# Side-chain changes in a minibinder against an Acidaminococcus HD domain-containing protein

The site on this HD domain-containing protein from Acidaminococcus mixes nonpolar helical surface with acidic, basic and amide side chains. A binder has to cover the nonpolar groups while leaving the polar ones either solvated or suitably paired. The starting design is a helical minibinder of 64 residues.

Target sequence: MDKLVLAYEVAKKFHEGQKDRAGKPYINHVKFVSDQVLPLGEEYALVGMLHDTLEDTAMDRGTLEQLFGKTVADAVALLTHDKKVPYLDYVRQIKESGNPYAIAVKKADLRNNMDLTRLPEVTEKDRERVEKYRKAYGILSEA

Starting binder sequence: SEIERLAAEMRRINERIPEAEEEYREAKRRGSPGTEEAERVLERLKEELRELVDMLAEPQRRRR

The two are predicted to dock like this:
Amino acid sequence: MDKLVLAYEVAKKFHEGQKDRAGKPYINHVKFVSDQVLPLGEEYALVGMLHDTLEDTAMDRGTLEQLFGKTVADAVALLTHDKKVPYLDYVRQIKESGNPYAIAVKKADLRNNMDLTRLPEVTEKDRERVEKYRKAYGILSEA
Amino acid sequence: SEIERLAAEMRRINERIPEAEEEYREAKRRGSPGTEEAERVLERLKEELRELVDMLAEPQRRRR
């Protein structure tokens, strides 16, 4: 478990100034996801902590690989959504990859994002997003 | 490259942190006179790590 402190500091710095939908520092979201998968092992927690760094920050895949290794970098790459790909197709690609780190982290991410009690006020857009996330969770849960 | 050198230094410091955490935790559990020093060592290592992460995040060091 020797890299989790480093992963936290990297995520905290690279997400600096970013907020989640509830207006809280984005580091809190990725830390929560990391904590949810930590019982599965250190590499799961690393992927959870770093899962949005390629999508939402200046971090690049080569640097992730140098710091955390190929297993972590590959899983974070799978979790990175190319916005030209429809969201549910992106989720299907994660499922079909068979990558256990990406699948577990995306499921934890979806569980957190489906929790409407985190929001100060719930809009109809929020409810529509939860329905999309519920479908995504179903895809990842298929046998 | 500079990224490779930063990564290596970060890994070296990060490898020391679990040991420093254990030393602090053990000293605190026992009520040892060394508890404050163990805490200072741990905090210094974390500060050094944050300084390296700051350097990593600087745009001029991140060529694309």

All structures here are models, and all binding effects are predicted from them rather than measured. Every change is made in the binder, and each design is built on and compared with the current lead, initially the starting sequence.

## 1. A7Q

Carrying A7Q, the binder is probably much weaker than the current lead. Ala7, in the binder's first helix, sits against target Gln66 and Leu67, whereas the glutamine variant cannot be placed reliably on the target. A methyl group lets helices approach closely, and a longer, polar side chain likely does not fit the same space.

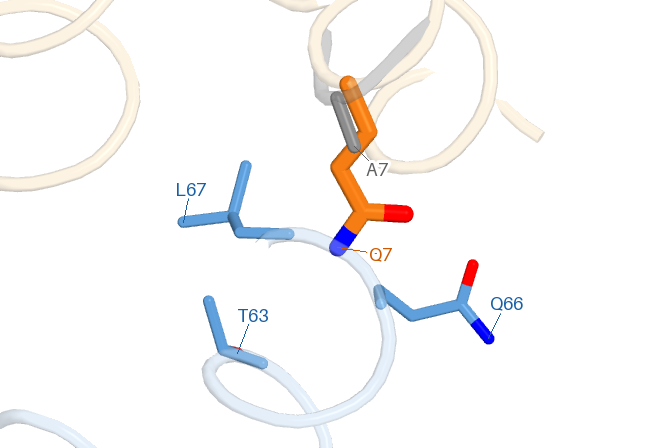
A7Q is overlaid on the earlier pose near target Thr63, Gln66 and Leu67, with the old side chain gray, the new one orange and target residues blue. These views use one predicted model apiece and draw its polar contacts as dashes; the text follows the consensus of the predictions, so the two can differ.

## 2. L49G/L56M/R62F

Versus the current lead, L49G/L56M/R62F is predicted to bind far worse. In the lead's second helix, Leu49 covers target Leu6, and Leu56 meets target Phe14 and Thr63. Binder Arg62 forms a salt bridge with target Asp60 and hydrogen bonds to Thr63 and the Ala58 backbone. Glycine removes a nonpolar side chain, methionine reshapes another, and phenylalanine cannot replace arginine's polar bonds. The variant's pose is uncertain, and the loss cannot be assigned to one change.

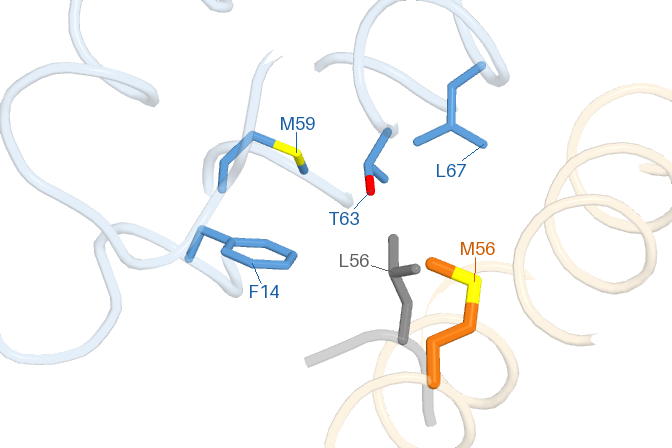
L56M is overlaid on the earlier pose near target Phe14, Met59, Thr63 and Leu67.

## 3. R50N

Carrying R50N, the binder is expected to bind much worse than the current lead. Arg50, in the second helix, lies along target Glu9 and forms a salt bridge with it; with asparagine, no dependable binding mode emerges. Asparagine is short, neutral and a poor helix former, so lost reach, lost charge and a less stable helix could each contribute.

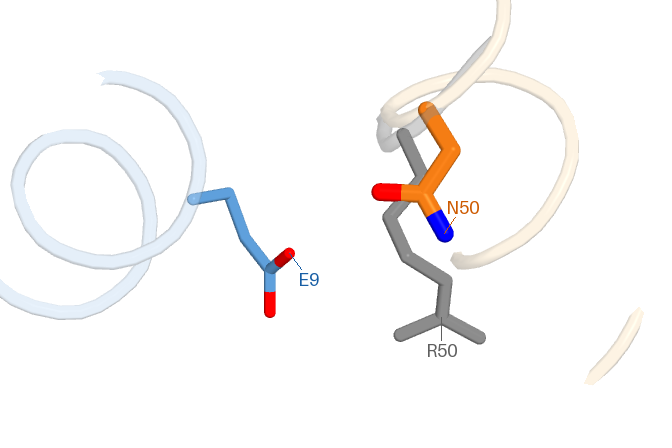
R50N is shown beside target Glu9.

## 4. L56F

On this prediction, L56F would make binding much weaker. Binder Leu56 rests between target Phe14 and Thr63, and the model no longer settles on a position for the binder once it is replaced. Both side chains are hydrophobic, which suggests that the problem is the size and rigidity of the aromatic ring.

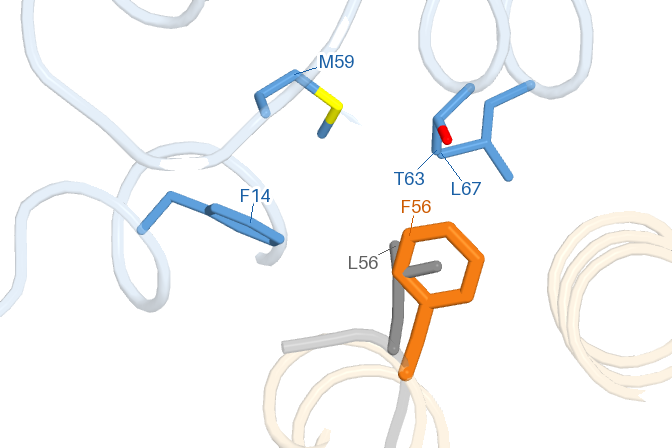
L56F is shown among target Phe14, Met59, Thr63 and Leu67.

## 5. M10N

Carrying M10N, the binder is probably far weaker than the current lead. Met10 reaches from the first helix to target Leu6 and Leu67, while the variant has no trustworthy bound model. An amide facing these leucines would give up water without gaining a side-chain hydrogen-bond partner, a likely cost here.

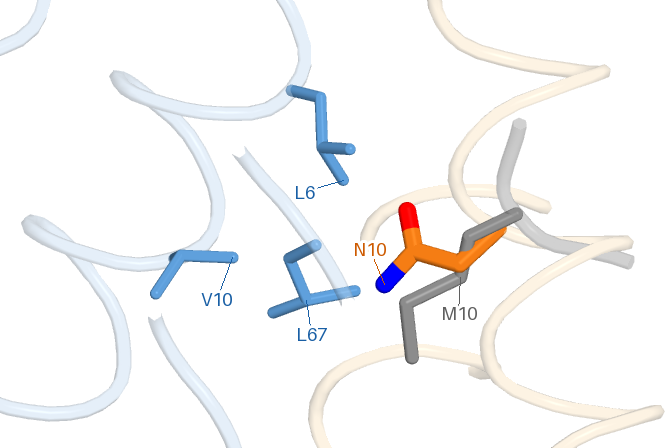
M10N is overlaid on the earlier pose near target Leu6, Val10 and Leu67.

## 6. E4S/M10L/R11V

Versus the current lead, E4S/M10L/R11V is predicted to bind better, and all three changes are carried forward. In the first helix, Glu4 only grazes target Gln66, whereas Ser4 hydrogen bonds to it, including through the backbone. Leu10 keeps methionine's contact with target Leu67, though not, in this model, with Leu6. Val11 trades arginine's hydrogen bond to the Gln66 backbone for nonpolar contact with Leu67.

Elsewhere, binder Leu49 gains contact with target Glu9, Ile17 leaves target Val5, and Asn14 loses its bond to the target Leu6 backbone. Better pairing of Gln66 and coverage of Leu67 plausibly outweigh the losses, but no change is tested alone.

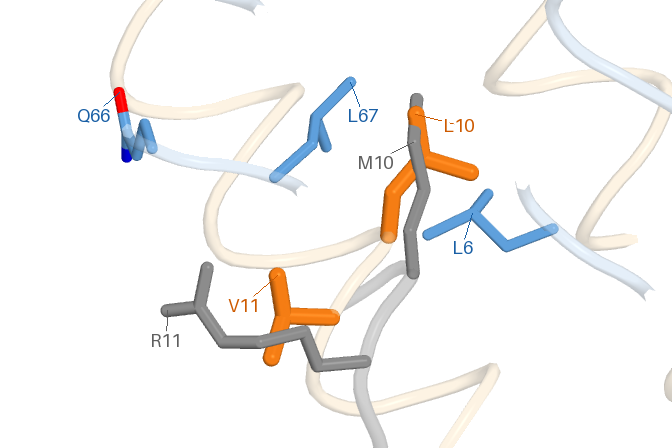
M10L and R11V are shown with target Leu6, Gln66 and Leu67.

## 7. L49E

Carrying L49E, the binder is expected to bind far worse than the current lead. Binder Leu49 lies against target Leu6 and Glu9, and the glutamate variant is not docked with any certainty. A carboxylate here would face both a nonpolar side chain and a like charge, so desolvation and repulsion are reasonable explanations.

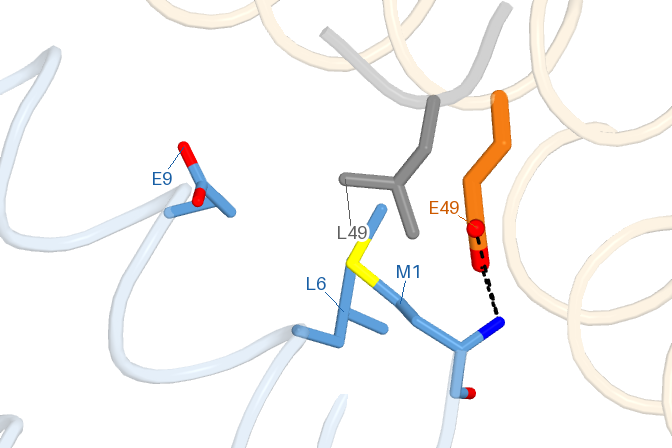
L49E is shown with target Met1, Leu6 and Glu9.

## 8. I3Q/P18K/R50Q

On this prediction, I3Q/P18K/R50Q would leave binding about the same, and the lead is retained. Binder Ile3 sits on target Thr63, while Gln3 only brushes Thr63 and Asp60. Gln50 loses the salt bridge and most contact with target Glu9. Lys18 reaches target Met1, where Pro18 makes only slight contact with Asp2. Binder Asn14 and Leu49 also engage Met1, giving up some earlier contacts.

These gains may offset the losses. The Arg50 salt bridge thus appears dispensable in this setting, and lost charge alone may not explain R50N: glutamine is also neutral, but longer and better suited to a helix.

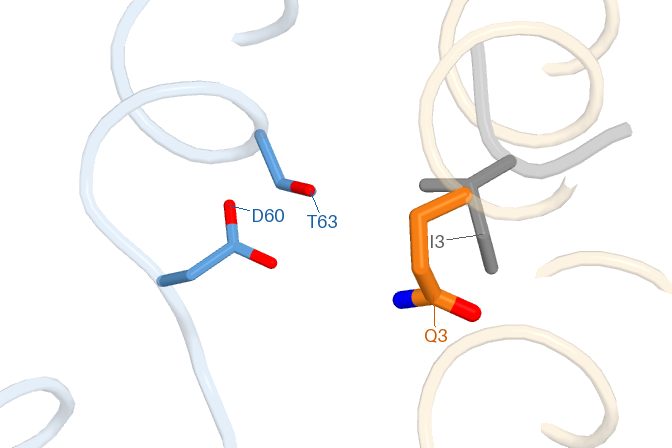
I3Q is shown with target Asp60 and Thr63.

## 9. L56F

Carrying L56F, now on the updated lead, the binder is probably much weaker. Leu56 still contacts target Phe14 and Thr63, and phenylalanine again leaves the pose unresolved. The same result in both backgrounds supports a restriction on side-chain shape at this position.

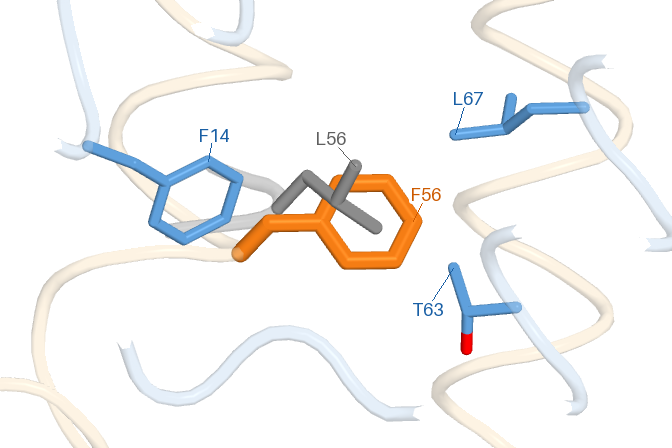
L56F is shown with target Phe14, Thr63 and Leu67.

## 10. L10R/L49P/D54W

Versus the current lead, L10R/L49P/D54W is predicted to bind far worse. Arg10 brings a charge to where leucine meets target Leu67. Pro49 replaces the leucine against target Leu6 and Glu9 and may distort the second helix. Trp54 cannot form aspartate's salt bridge with target Lys13. No reliable complex results, and any of these changes could be responsible.

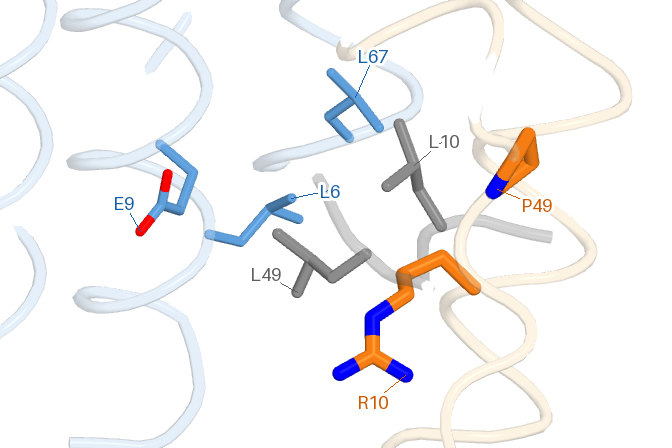
L10R and L49P are overlaid on the earlier pose near target Leu6, Glu9 and Leu67.

## 11. A7Q/P18K/R62K

Carrying A7Q/P18K/R62K, the binder is expected to bind much worse than the current lead, and its placement is uncertain. Gln7 again replaces the alanine against target Gln66 and Leu67, which could suffice given its effect alone. Lys18, near target Asp2, is shared with the neutral design 8. Lys62 keeps a positive charge but lacks the guanidinium of the arginine that engages target Phe14, Ala58 and Asp60; its own effect is unknown.

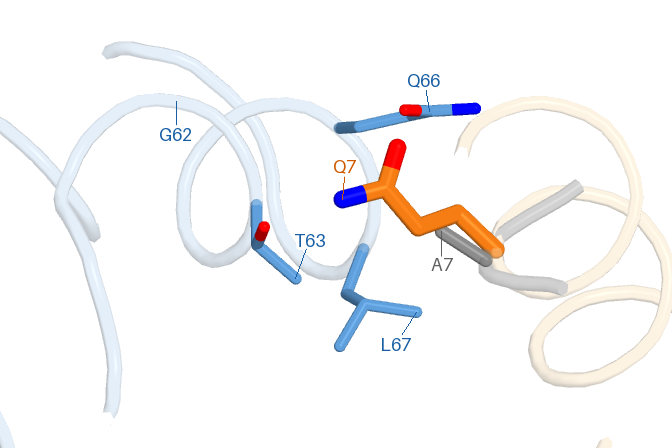
A7Q is overlaid on the earlier pose near target Gly62, Thr63, Gln66 and Leu67.

## 12. P18V

On this prediction, P18V would make binding much stronger, and the design becomes the current lead. Pro18 is only in marginal contact with target Asp2, whereas Val18 sits firmly against it. Valine also restores the backbone NH that proline lacks, which may regularize the binder's first helix. That could help explain a gain larger than the modest contact difference suggests.

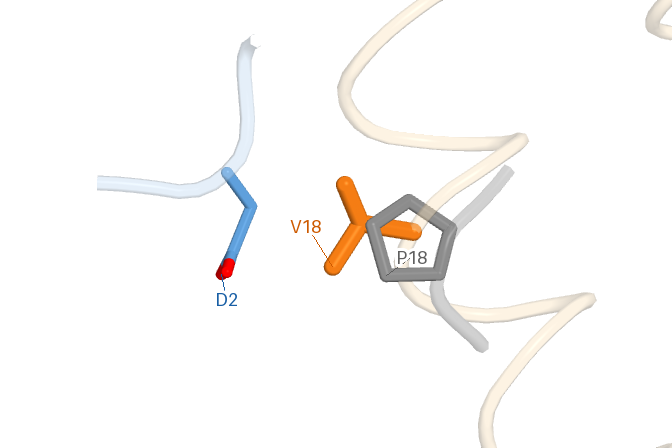
P18V is shown beside target Asp2.

## 13. A7Q/N14Y/V18H

Carrying A7Q/N14Y/V18H, the binder is probably far weaker than the current lead. Binder Asn14 hydrogen bonds to the backbone of target Asp2 and touches Leu6, while Val18 rests on Asp2. Rings at these positions might crowd the target's N-terminus, but the variant yields no convincing pose to examine. Because A7Q is so costly alone, little can be inferred about the other changes.

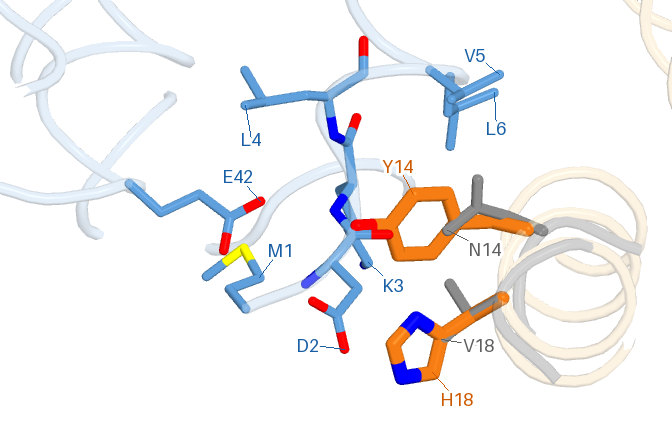
N14Y and V18H are overlaid on the earlier pose near target residues Met1 through Leu6 and Glu42.

## 14. I17V

Versus the current lead, I17V is predicted to bind about equally well, and it is not kept. Binder Ile17 touches target Val5 in the starting design, but has no lasting target contact in the lead, and valine makes none either. Trimming a carbon here apparently matters little.

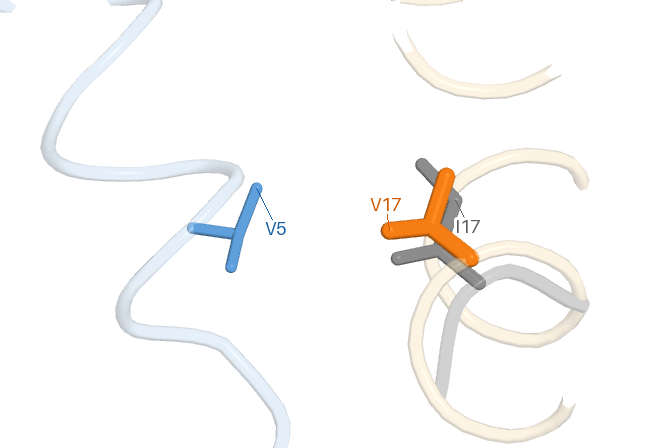
I17V is shown near target Val5.

## 15. K46L/L52T/E58D

Carrying K46L/L52T/E58D, the binder is expected to bind better, and this design becomes the current lead. Leu46, in the second helix, lightly touches target Val5, where lysine makes no consistent contact. Positions 52 and 58 stay clear of the target before and after, while binder Arg62 regains contact with target Phe14. Leucine suits a valine neighbor, but these small differences do not clearly explain the gain or identify which change provides it.

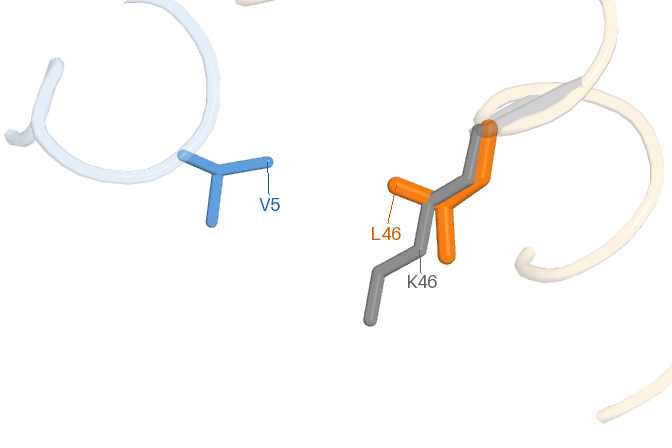
K46L is shown near target Val5.

## 16. R64Q

On this prediction, R64Q would make essentially no difference to binding, so the lead stands. Neither arginine nor glutamine at the binder's C-terminus holds a contact with the target, which is consistent with this charge being unimportant to the interface.

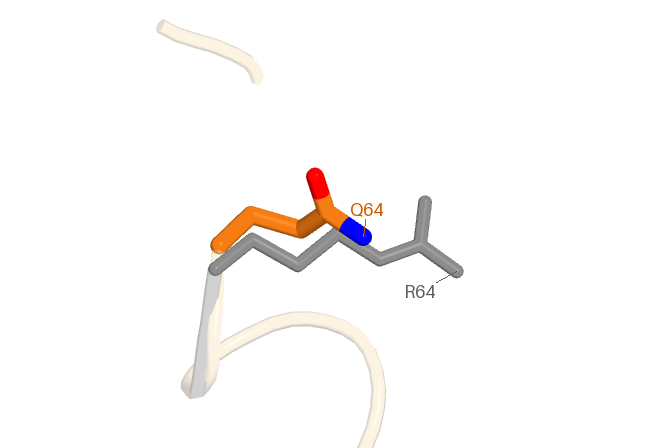
R64Q is shown with no target residue close enough to draw.

## 17. N14H/R30E/E36G

Carrying N14H/R30E/E36G, the binder is probably weaker than the current lead. His14 keeps asparagine's hydrogen bond to the target Asp2 backbone and its contact with Leu6, and also reaches Met1 and Lys3. Binder positions 30 and 36 have no persistent target contacts in either form. The contacts therefore do not explain the loss; the charge reversal or the helix-weakening glycine may destabilize the binder itself.

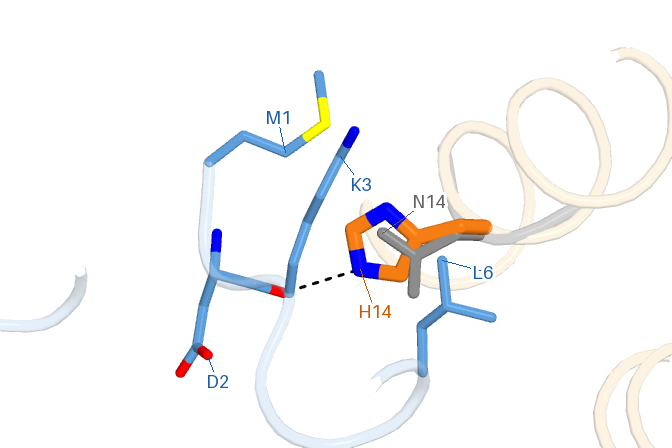
N14H is shown with target Met1, Asp2, Lys3 and Leu6.

## 18. A8T

Versus the current lead, A8T is predicted to bind about the same, and it is not adopted. Binder Ala8 only skims target Gln66, whereas Thr8 hydrogen bonds to it. A bond at the edge of an interface competes with water and may bring little net benefit.

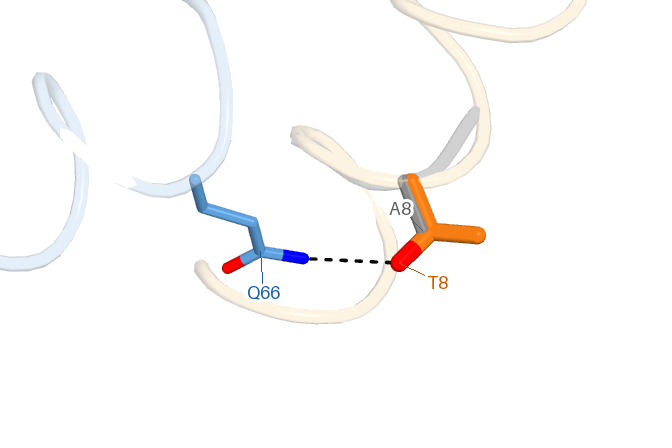
A8T is shown beside target Gln66.

## Final design and what the predictions favor

The best design overall is design 15, which accumulates E4S/M10L/R11V/P18V/K46L/L52T/E58D. It is predicted to bind far better than the starting design, with a confidently modelled interface.

Final binder sequence: SEISRLAAELVRINERIVEAEEEYREAKRRGSPGTEEAERVLERLLEELRETVDMLADPQRRRR

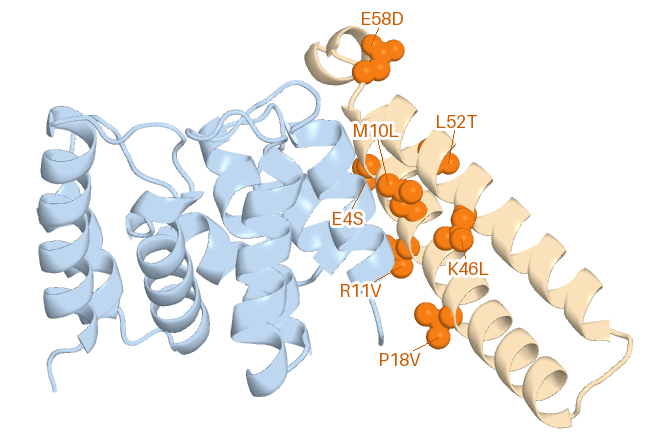
The final complex is shown with the target pale blue, the binder pale orange and side chains that differ from the start as orange spheres.

The predictions favor a closely fitted nonpolar center. Around target Leu6 and Leu67, this means a small alanine at binder position 7, leucine or methionine at 10, and leucine at 49, with Val11 adding coverage. Leucine at 56 suits target Phe14 and Thr63. Binder Ile3, Val53 and Ala57 extend this surface, though the latter two are never varied. Near target Asp2, valine at 18 is strongly favored over proline.

Polar side chains border this center in the final model: binder Ser4 pairs with target Gln66, Asn14 with the Asp2 backbone, Arg50 with Glu9, Asp54 with Lys13, and Arg62 with Asp60 and the Ala58 backbone. Their individual importance is less certain, and position 50 accepts glutamine alongside other changes.

The predictions argue most clearly against glutamine at 7, asparagine at 10 or 50, glutamate at 49 and phenylalanine at 56. They favor preserving the fit of the center over simply adding contacts at the rim.